Client: The site I am asking about has a loop serine with several antibody side chains gathered around it. The target is a DUF2190 family protein: MKNSIQRGHSLAIIAAAAVESGQLVVAGRMVGVAGADADAGDRVEIHLEGVYELTKTPTQAWSVGALVYAVPATGVLTTAASGNVLVGVAVEATVNPSATGIVRLNGSFSPAAA

The starting antibody Fv, numbered sequentially along each chain, is: VH: QVQLQESGPGLVKPSETLSLTCTVSGFSISEDNWHWVRQAPGKGLEWLGVIFTDGETNYNTPFTSRLTISVDTSKNQFSLKLSSVTAADTAVYYCAREYTLGLGHWGQGTLVTVSS VL: EIVLTQSPDFQSVTPKEKVTITCRASQSVDRFLHWYQQKPDQSPKLLIKHATILDSGIPSRFSGSGSGTDFTLTINSLEAEDAATYYCQQNFDSPLTFGQGTKLEIK

The two are predicted to dock like this:
């Protein structure tokens, strides 16, 4: 294919701030997990698909299948939809409190943050 | 554009139930987490509890036997009921919205006085 | 339950000066620490979320720093309208708790 660039399940972006490997990164309507550490201004690959253990709002319990959103400025996950970016769904339940949750990324781009 | 407004009686007799309603405009109540916080006169802020998007609740320990938080989606309201009140429950009661971290929107507060 | 201890309890300050308020948690709250401003007879107002991020519409003279157990709210070049009581709050563990408050007054 003459116009194919890559598969698209991961993408290179320019990091807006320092990121660590495994960190959830929100880049506009894209949400992905950083594949490596990067400084602000450097290139980093983000993975748009997969199942990841990610930082959540600690004082929330999740049910399996709950819709999960990321706070844009922090990448912290929450079940509150307003002003946040859809990430995917919880694949395991969590208790209150809990530091992390297991999320399947939807592999698509999110609607505009409200 | 989101507005929260507390309503209910300002005076409650000891041993009775304090009942407050928070009316939400500008957003659907079913998509966020909603809190009650109170402040006794001249004192600091005390968290009472939260109702989550799935209808589950979590209450501060001293209130687990007396506090009920519920939601009425048809009226876009959530409410607080605190039973067996005493003078120690005299406070300004606030409703608050949790959306992106922290409590980003607050009602104006309503003073409830517990007195004979 | 996580106890948040603010310092100082009270401070009388001169306009245009830098003000620093601290919040110490009894155990780590990571960065799940938020700051509120409450003016007399008003509702609390969220200033800073997640230790360092200004809420929308908050003047840039406010900043936050810290993680774990030690946090700082800074007001660079204090203005008269900043006279208020300031609270830190954590949502790392249930129940959610607030600091005891720091009252700022203008000299």
């Amino acid at each position: 294919m003459k116009n194919s660039i890559q598969r698209g399940h991961s993408l290179a972006i320019i990091a807006a701030a320092a990121v660590e490997s495994g960190q959830l990164v929100v880049a506009g309507r894209m949400v992905g997990v950083a594949g490596a550490d990067a400084d602000a201004g450097d290139r980093v690959e983000i993975h748009l698909e997969g199942v990841y253990e990610l930082t959540k709002t600690p004082t929330q319990a999740w049910s399996v299948g709950a819709l999960v959103y990321a706070v844009p400025a922090t990448g912290v996950l929450t079940t509150a939809a307003s002003g946040n970016v859809l990430v995917g769904v919880a694949v395991e339940a969590t208790v209150n409190p809990s530091a992390t949750g297991i999320v399947r990324l939807n592999g698509s781009f999110s609607p505009a943050a409200a | 554009q989101v507005q929260l407004q507390e309503s209910g009686p300002g005076l409650v007799k000891p041993s009775e139930t304090l009942s407050l309603t928070c009316t939400v405009s500008g957003f659907s109540i079913s998509e966020d987490n909603w809190h009650w916080v109170r402040q006794a006169p001249g004192k600091g802020l005390e968290w009472l509890g939260v109702i989550f998007t799935d209808g589950e609740t979590n209450y501060n320990t001293p209130f687990t036997s007396r506090l009920t938080i519920s939601v009425d989606t048809s009226k876009n309201q959530f409410s607080l009921k605190l039973s067996s009140v005493t003078a120690a429950d005299t406070a300004v009661y606030y409703c608050a919205r949790e959306y992106t971290l922290g409590l980003g929107h607050w009602g104006q507060g309503t003073l409830v006085t517990v007195s004979s | 339950e996580i106890v948040l201890t603010q310092s100082p309890d009270f401070q009388s300050v001169t306009p245009k000066e830098k003000v620093t308020i601290t919040c110490r948690a009894s155990q780590s709250v990571d960065r799940f620490l938020h700051w509120y401003q409450q003016k007399p007879d008003q509702s609390p107002k969220l200033l800073i979320k997640h230790a360092t991020i200004l809420d929308s519409g908050i003047p840039s003279r406010f900043s936050g720093s810290g993680s774990g157990t030690d946090f700082t709210l800074t007001i660079n070049s204090l203005e008269a309208e900043d006279a208020a009581t300031y609270y830190c709050q954590q949502n790392f563990d249930s129940p959610l708790t607030f600091g005891q408050g720091t009252k700022l007054e203008i000299k």

Consultant: That is target Ser82. The structures and binding effects here are all computed, so experiments might show something different.

Client: How does mutating heavy-chain arginine 97 to histidine change binding?

Consultant: It boosts predicted binding and becomes the baseline. In CDR-H3, the arginine hydrogen-bonds to target Ser82, whereas histidine only grazes it. The contacts do not explain the gain.

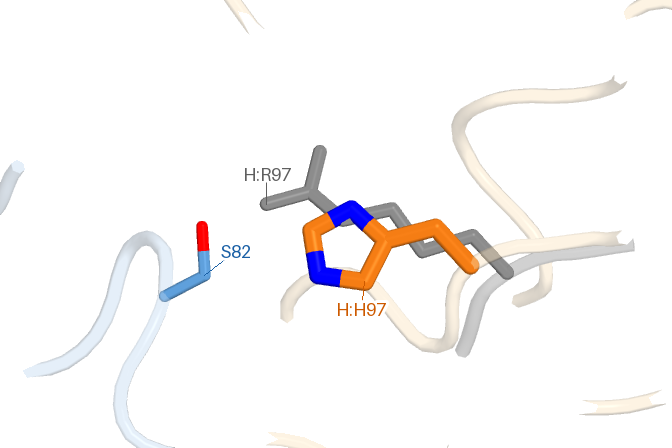
Heavy-chain arginine 97 to histidine beside target Ser82, with the old side chain gray, the new one orange and the target blue. The close-ups each come from a single predicted structure, whose polar contacts are dashed; the text follows the consensus of the predictions, so the two can differ.

Client: Would light-chain phenylalanine 32 to aspartate raise or lower binding?

Consultant: It is expected to lower it sharply. This CDR-L1 ring rests on target Pro58 and Val76, and with aspartate no reliable pose emerges. A small, charged group probably suits that nonpolar patch poorly.

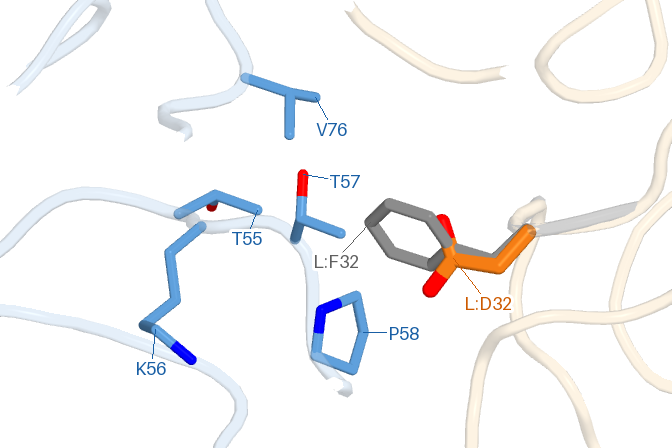
Light-chain phenylalanine 32 to aspartate, laid onto the earlier pose, near target Pro58 and Val76.

Client: Which binds more tightly, the baseline or heavy-chain phenylalanine 27 to histidine?

Consultant: Neither; they are predicted to be equivalent, so phenylalanine stays. In CDR-H1, packing against target Ala81 and Ser82 gives way to a hydrogen bond with Ser82, while heavy-chain Asn33 gains one to target Thr79. The exchange seems to come out even.

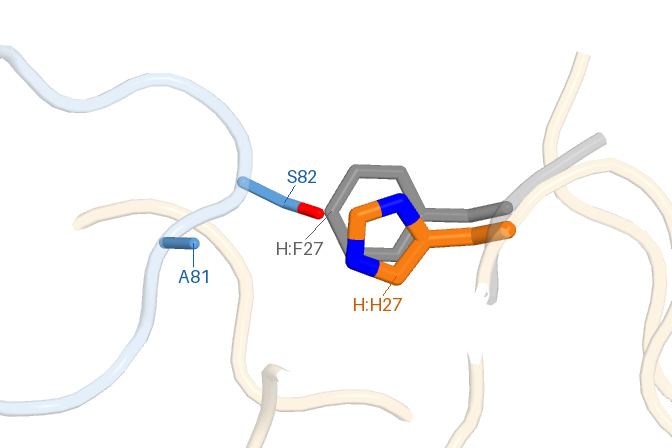
Heavy-chain phenylalanine 27 to histidine, with target Ala81 and Ser82.

Client: What does heavy-chain leucine 101 to phenylalanine do?

Consultant: It severely erodes predicted binding. This CDR-H3 leucine nestles against target Val71 and Val76, and the variant cannot be placed with confidence. Both side chains are hydrophobic, so the larger, rigid ring may simply not fit.

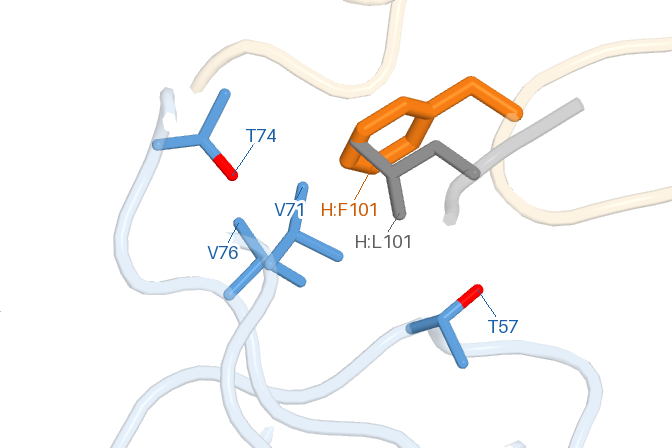
Heavy-chain leucine 101 to phenylalanine, with target Val71, Thr74 and Val76.

Client: Would heavy-chain aspartate 32 to phenylalanine move binding up or down?

Consultant: Far down, by prediction. From CDR-H1, the aspartate hydrogen-bonds to the backbone of target Ala81 and Ser82 and lies against Ser82. A phenyl ring cannot make those bonds, which may be why the variant has no dependable pose.

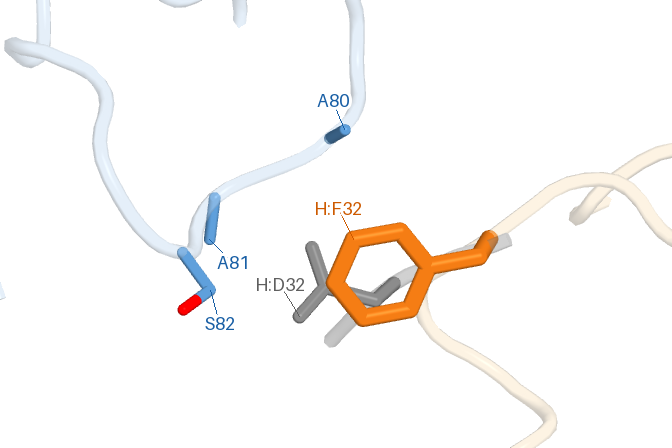
Heavy-chain aspartate 32 to phenylalanine, with target Ala80, Ala81 and Ser82.

Client: How does heavy-chain asparagine 33 to aspartate, with light-chain phenylalanine 92 to tryptophan, compare with the baseline?

Consultant: The variant is predicted to bind more tightly, and both mutations carry forward. In CDR-H1, the asparagine only brushes target Gln60, Thr79 and Ala80; aspartate hydrogen-bonds to Gln60, while heavy-chain Glu98 loses its own bond there. In CDR-L3, the larger tryptophan keeps the contact with target Pro58 and reaches Ala99. Light-chain Phe32 also picks up target Thr55. This variant alone cannot divide the credit.

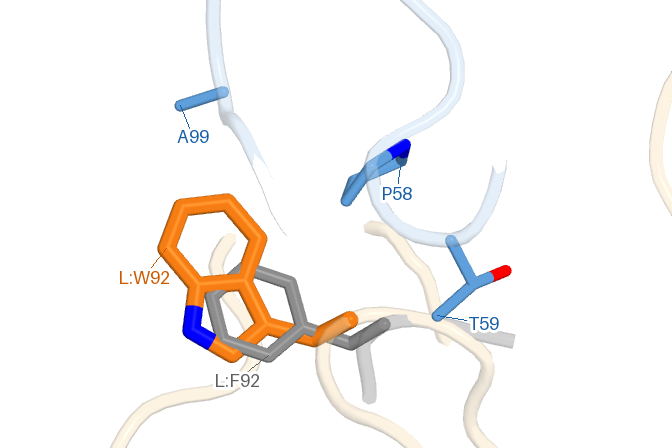
Light-chain phenylalanine 92 to tryptophan, with target Pro58, Thr59 and Ala99.

Client: What is the effect of heavy-chain aspartate 32 to asparagine plus light-chain asparagine 91 to histidine?

Consultant: Predicted binding stays about as it is, and neither is kept. The new asparagine still bonds to target Ser82 but loses the bonds to the Ala81 and Ser82 backbone. In CDR-L3, a backbone hydrogen bond to target Thr59 gives way to histidine bonding with Thr59 and leaning on it and Thr57. Heavy-chain Thr53 also meets target Ala80. Gains may offset losses.

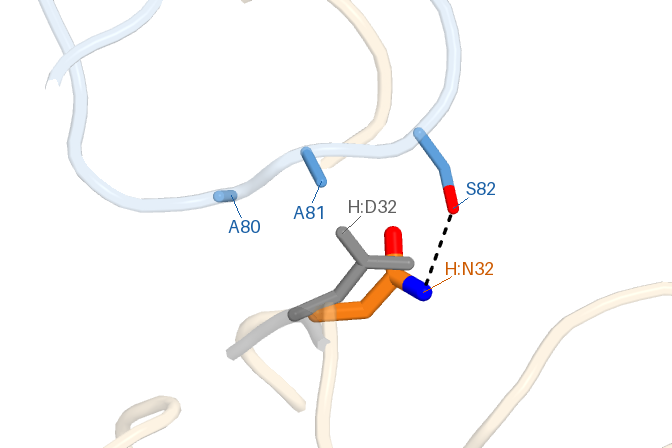
Heavy-chain aspartate 32 to asparagine, with target Ala80, Ala81 and Ser82.

Client: Should heavy-chain threonine 100 to glutamine raise or lower binding?

Consultant: Raise it, according to the prediction, so it joins the baseline. This CDR-H3 threonine touches target Val71. Glutamine keeps that contact, extends to target Gly83 and hydrogen-bonds to its backbone. Glycine leaves its backbone accessible, and the longer side chain plausibly brings an amide within reach.

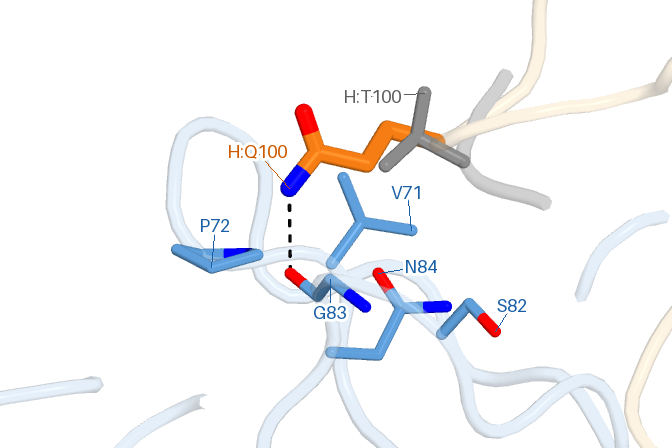
Heavy-chain threonine 100 to glutamine, with target Val71 and Gly83.

Client: Which binds better, that baseline or heavy-chain glutamine 100 to tryptophan?

Consultant: The baseline, by a wide predicted margin. Tryptophan retains target Val71 and the bond to the Gly83 backbone, but its packing moves from Gly83 to Pro72, and light-chain Phe32 loses target Thr55. Its bulk may shift the interface; the hydrogen bond alone is apparently not enough.

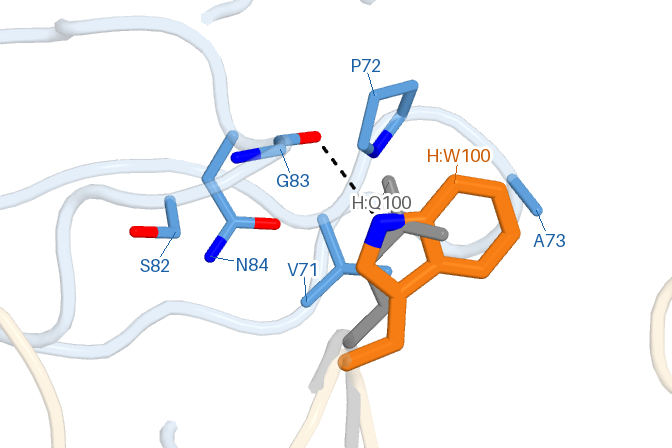
Heavy-chain glutamine 100 to tryptophan, with target Val71, Pro72 and Gly83.

Client: How does binding respond to heavy-chain leucine 101 to threonine with light-chain asparagine 91 to aspartate?

Consultant: It is predicted to weaken. Leucine covers target Val71, Thr74 and Val76, while threonine reaches only Val71. The aspartate preserves the backbone bond to target Thr59. Light-chain His50 gains a bond to target Thr74, and light-chain Phe32 leaves target Thr55. Lost nonpolar coverage is a likely cause, though the added charge could contribute.

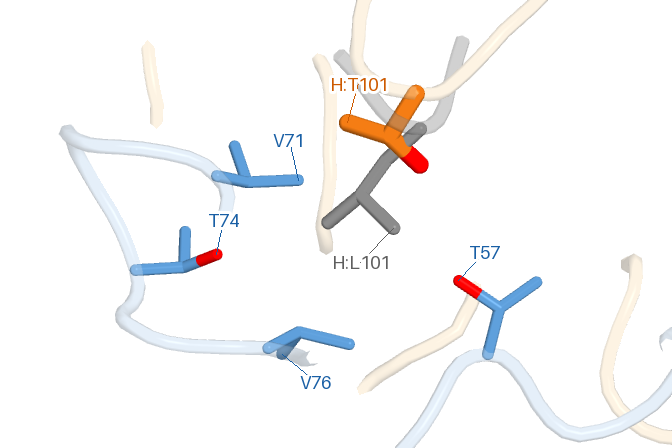
Heavy-chain leucine 101 to threonine, with target Val71, Thr74 and Val76.

Client: Would heavy-chain aspartate 32 to asparagine with heavy-chain phenylalanine 52 to serine strengthen or weaken binding?

Consultant: The pair is expected to weaken it. Asparagine again bonds to target Ser82 without holding the loop backbone. In CDR-H2, the ring lies on target Thr59 and Gln60, whereas serine makes no lasting contact. Heavy-chain Glu31 gains packing against target Ala81, and light-chain Phe32 loses target Thr55. The asparagine is tolerated in its other pairing, so I suspect the missing ring, but neither mutation appears alone.

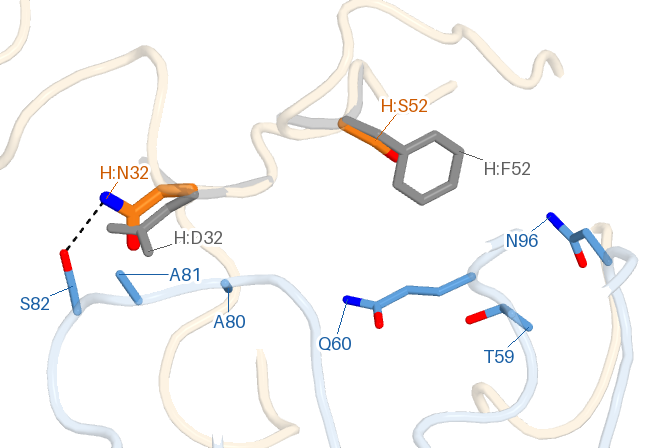
Heavy-chain aspartate 32 to asparagine and phenylalanine 52 to serine, with target Thr59, Gln60, Ala81 and Ser82.

Client: Compare the baseline with heavy-chain glutamate 31 to arginine plus light-chain phenylalanine 32 to tyrosine. Which is tighter?

Consultant: Neither, as modelled, so the baseline stands. In CDR-H1, arginine keeps the backbone-to-backbone bond with target Ala81 and adds packing there. Tyrosine holds target Pro58 but gives up Thr55 and Val76, while light-chain Ile53 gains target Ala73. Retaining a ring may be why tyrosine is tolerated where aspartate is not.

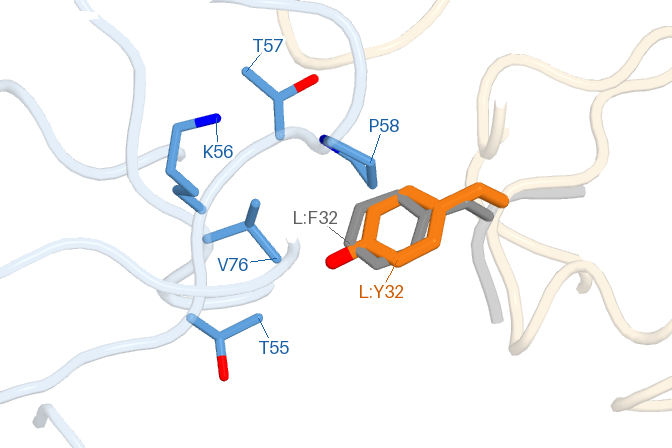
Light-chain phenylalanine 32 to tyrosine, with target Thr55, Pro58 and Val76.

Client: What happens on reverting light-chain tryptophan 92 to phenylalanine?

Consultant: Computed binding is essentially unchanged, and tryptophan stays. The smaller ring still sits on target Pro58 and loses Ala99, so that extra reach seems dispensable. This suggests that heavy-chain Asp33 supplies the earlier paired gain, although the baseline has since changed.

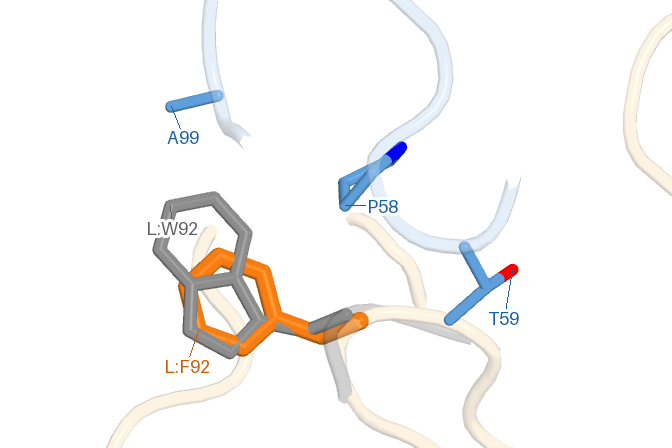
Light-chain tryptophan 92 to phenylalanine, with target Pro58, Thr59 and Ala99.

Client: Would heavy-chain glutamine 100 to leucine raise or lower binding?

Consultant: Lower it, the prediction says. Leucine still contacts target Val71 and Gly83, but its side chain cannot bond to the Gly83 backbone. That supports a role for glutamine's polar tip.

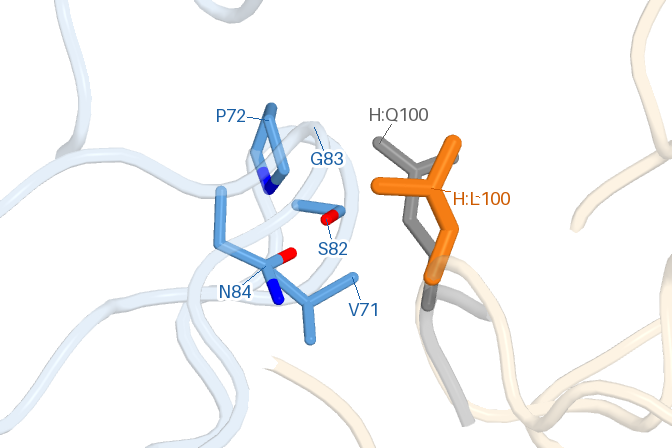
Heavy-chain glutamine 100 to leucine, with target Val71 and Gly83.

Client: Which holds the target better, heavy-chain tyrosine 99 to phenylalanine or the baseline?

Consultant: They look equivalent in the predictions, so tyrosine remains. Either CDR-H3 ring lies against target Ser82 and Gly83, suggesting that the hydroxyl adds little.

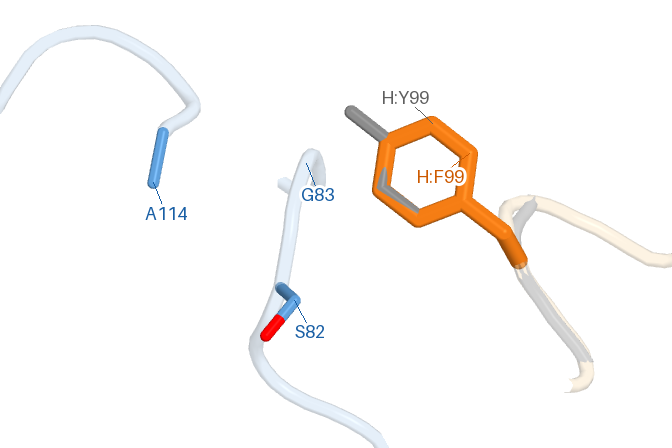
Heavy-chain tyrosine 99 to phenylalanine, with target Ser82 and Gly83.

Client: How does heavy-chain glutamate 31 to aspartate change binding?

Consultant: It leaves predicted binding as is and is not adopted. The bond to target Ala81 runs from backbone to backbone and survives, which probably explains why the side chain can vary.

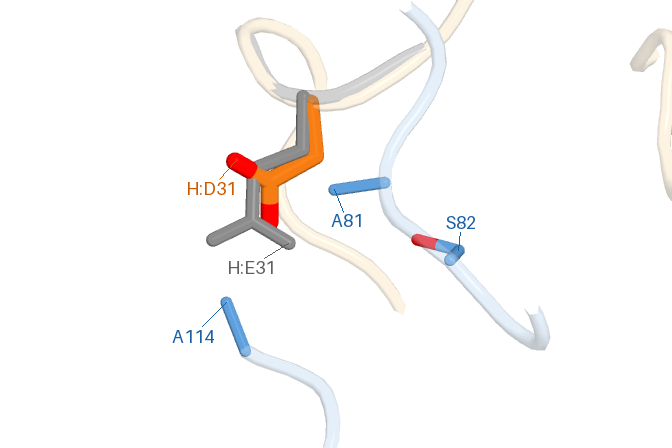
Heavy-chain glutamate 31 to aspartate, with target Ala81 and Ser82.

Client: Would binding rise or fall with heavy-chain aspartate 32 to tyrosine?

Consultant: It is predicted to fall steeply. Aspartate bonds to target Ser82 and the backbone of Ala81 and Ser82, while tyrosine yields no trustworthy pose. As with phenylalanine, a bulky ring seems unable to replace a compact polar group against this loop.

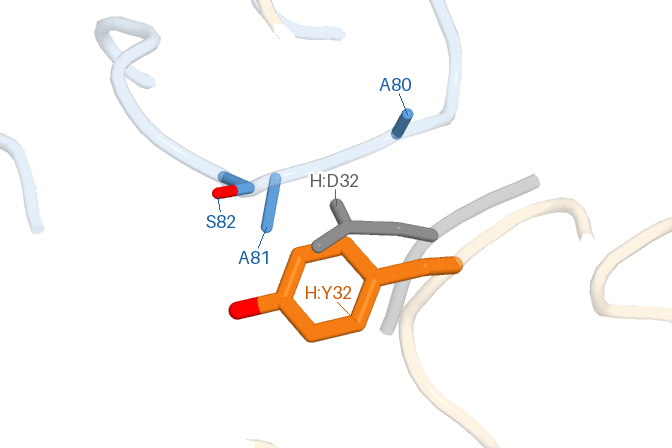
Heavy-chain aspartate 32 to tyrosine, with target Ala80, Ala81 and Ser82.

Client: Which design comes out best overall?

Consultant: The one combining heavy-chain arginine 97 to histidine, asparagine 33 to aspartate and threonine 100 to glutamine with light-chain phenylalanine 92 to tryptophan. It is predicted to bind far better than the start, with a confidently modelled interface: VH: QVQLQESGPGLVKPSETLSLTCTVSGFSISEDDWHWVRQAPGKGLEWLGVIFTDGETNYNTPFTSRLTISVDTSKNQFSLKLSSVTAADTAVYYCAHEYQLGLGHWGQGTLVTVSS VL: EIVLTQSPDFQSVTPKEKVTITCRASQSVDRFLHWYQQKPDQSPKLLIKHATILDSGIPSRFSGSGSGTDFTLTINSLEAEDAATYYCQQNWDSPLTFGQGTKLEIK

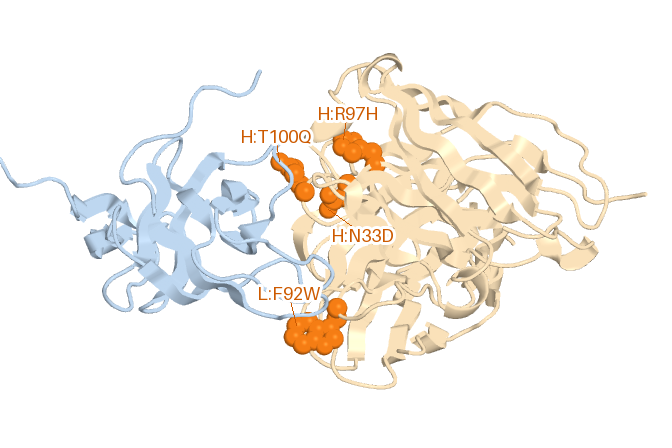
The final complex, with the target pale blue, the binder pale orange and side chains that differ from the start as orange spheres.

Client: So what does this target want from a binder?

Consultant: Along the target loop from Ala81 to Gly83, the predictions favor polar side chains that reach its backbone: a compact aspartate at heavy-chain 32 and glutamine at heavy-chain 100. They prefer histidine to arginine at heavy-chain 97, for unclear reasons, and probably aspartate at heavy-chain 33, facing target Gln60.

For packing, they favor leucine at heavy-chain 101 over target Val71 and Val76, an aromatic ring at light-chain 32 against target Pro58, and probably another at heavy-chain 52 over target Thr59 and Gln60. Either tested ring serves at heavy-chain 27, heavy-chain 99 and light-chain 92, and heavy-chain 31 is permissive.

They disfavor large rings at heavy-chain 32, 100 and 101, a purely nonpolar side chain at heavy-chain 100, and a small acid in place of the ring at light-chain 32.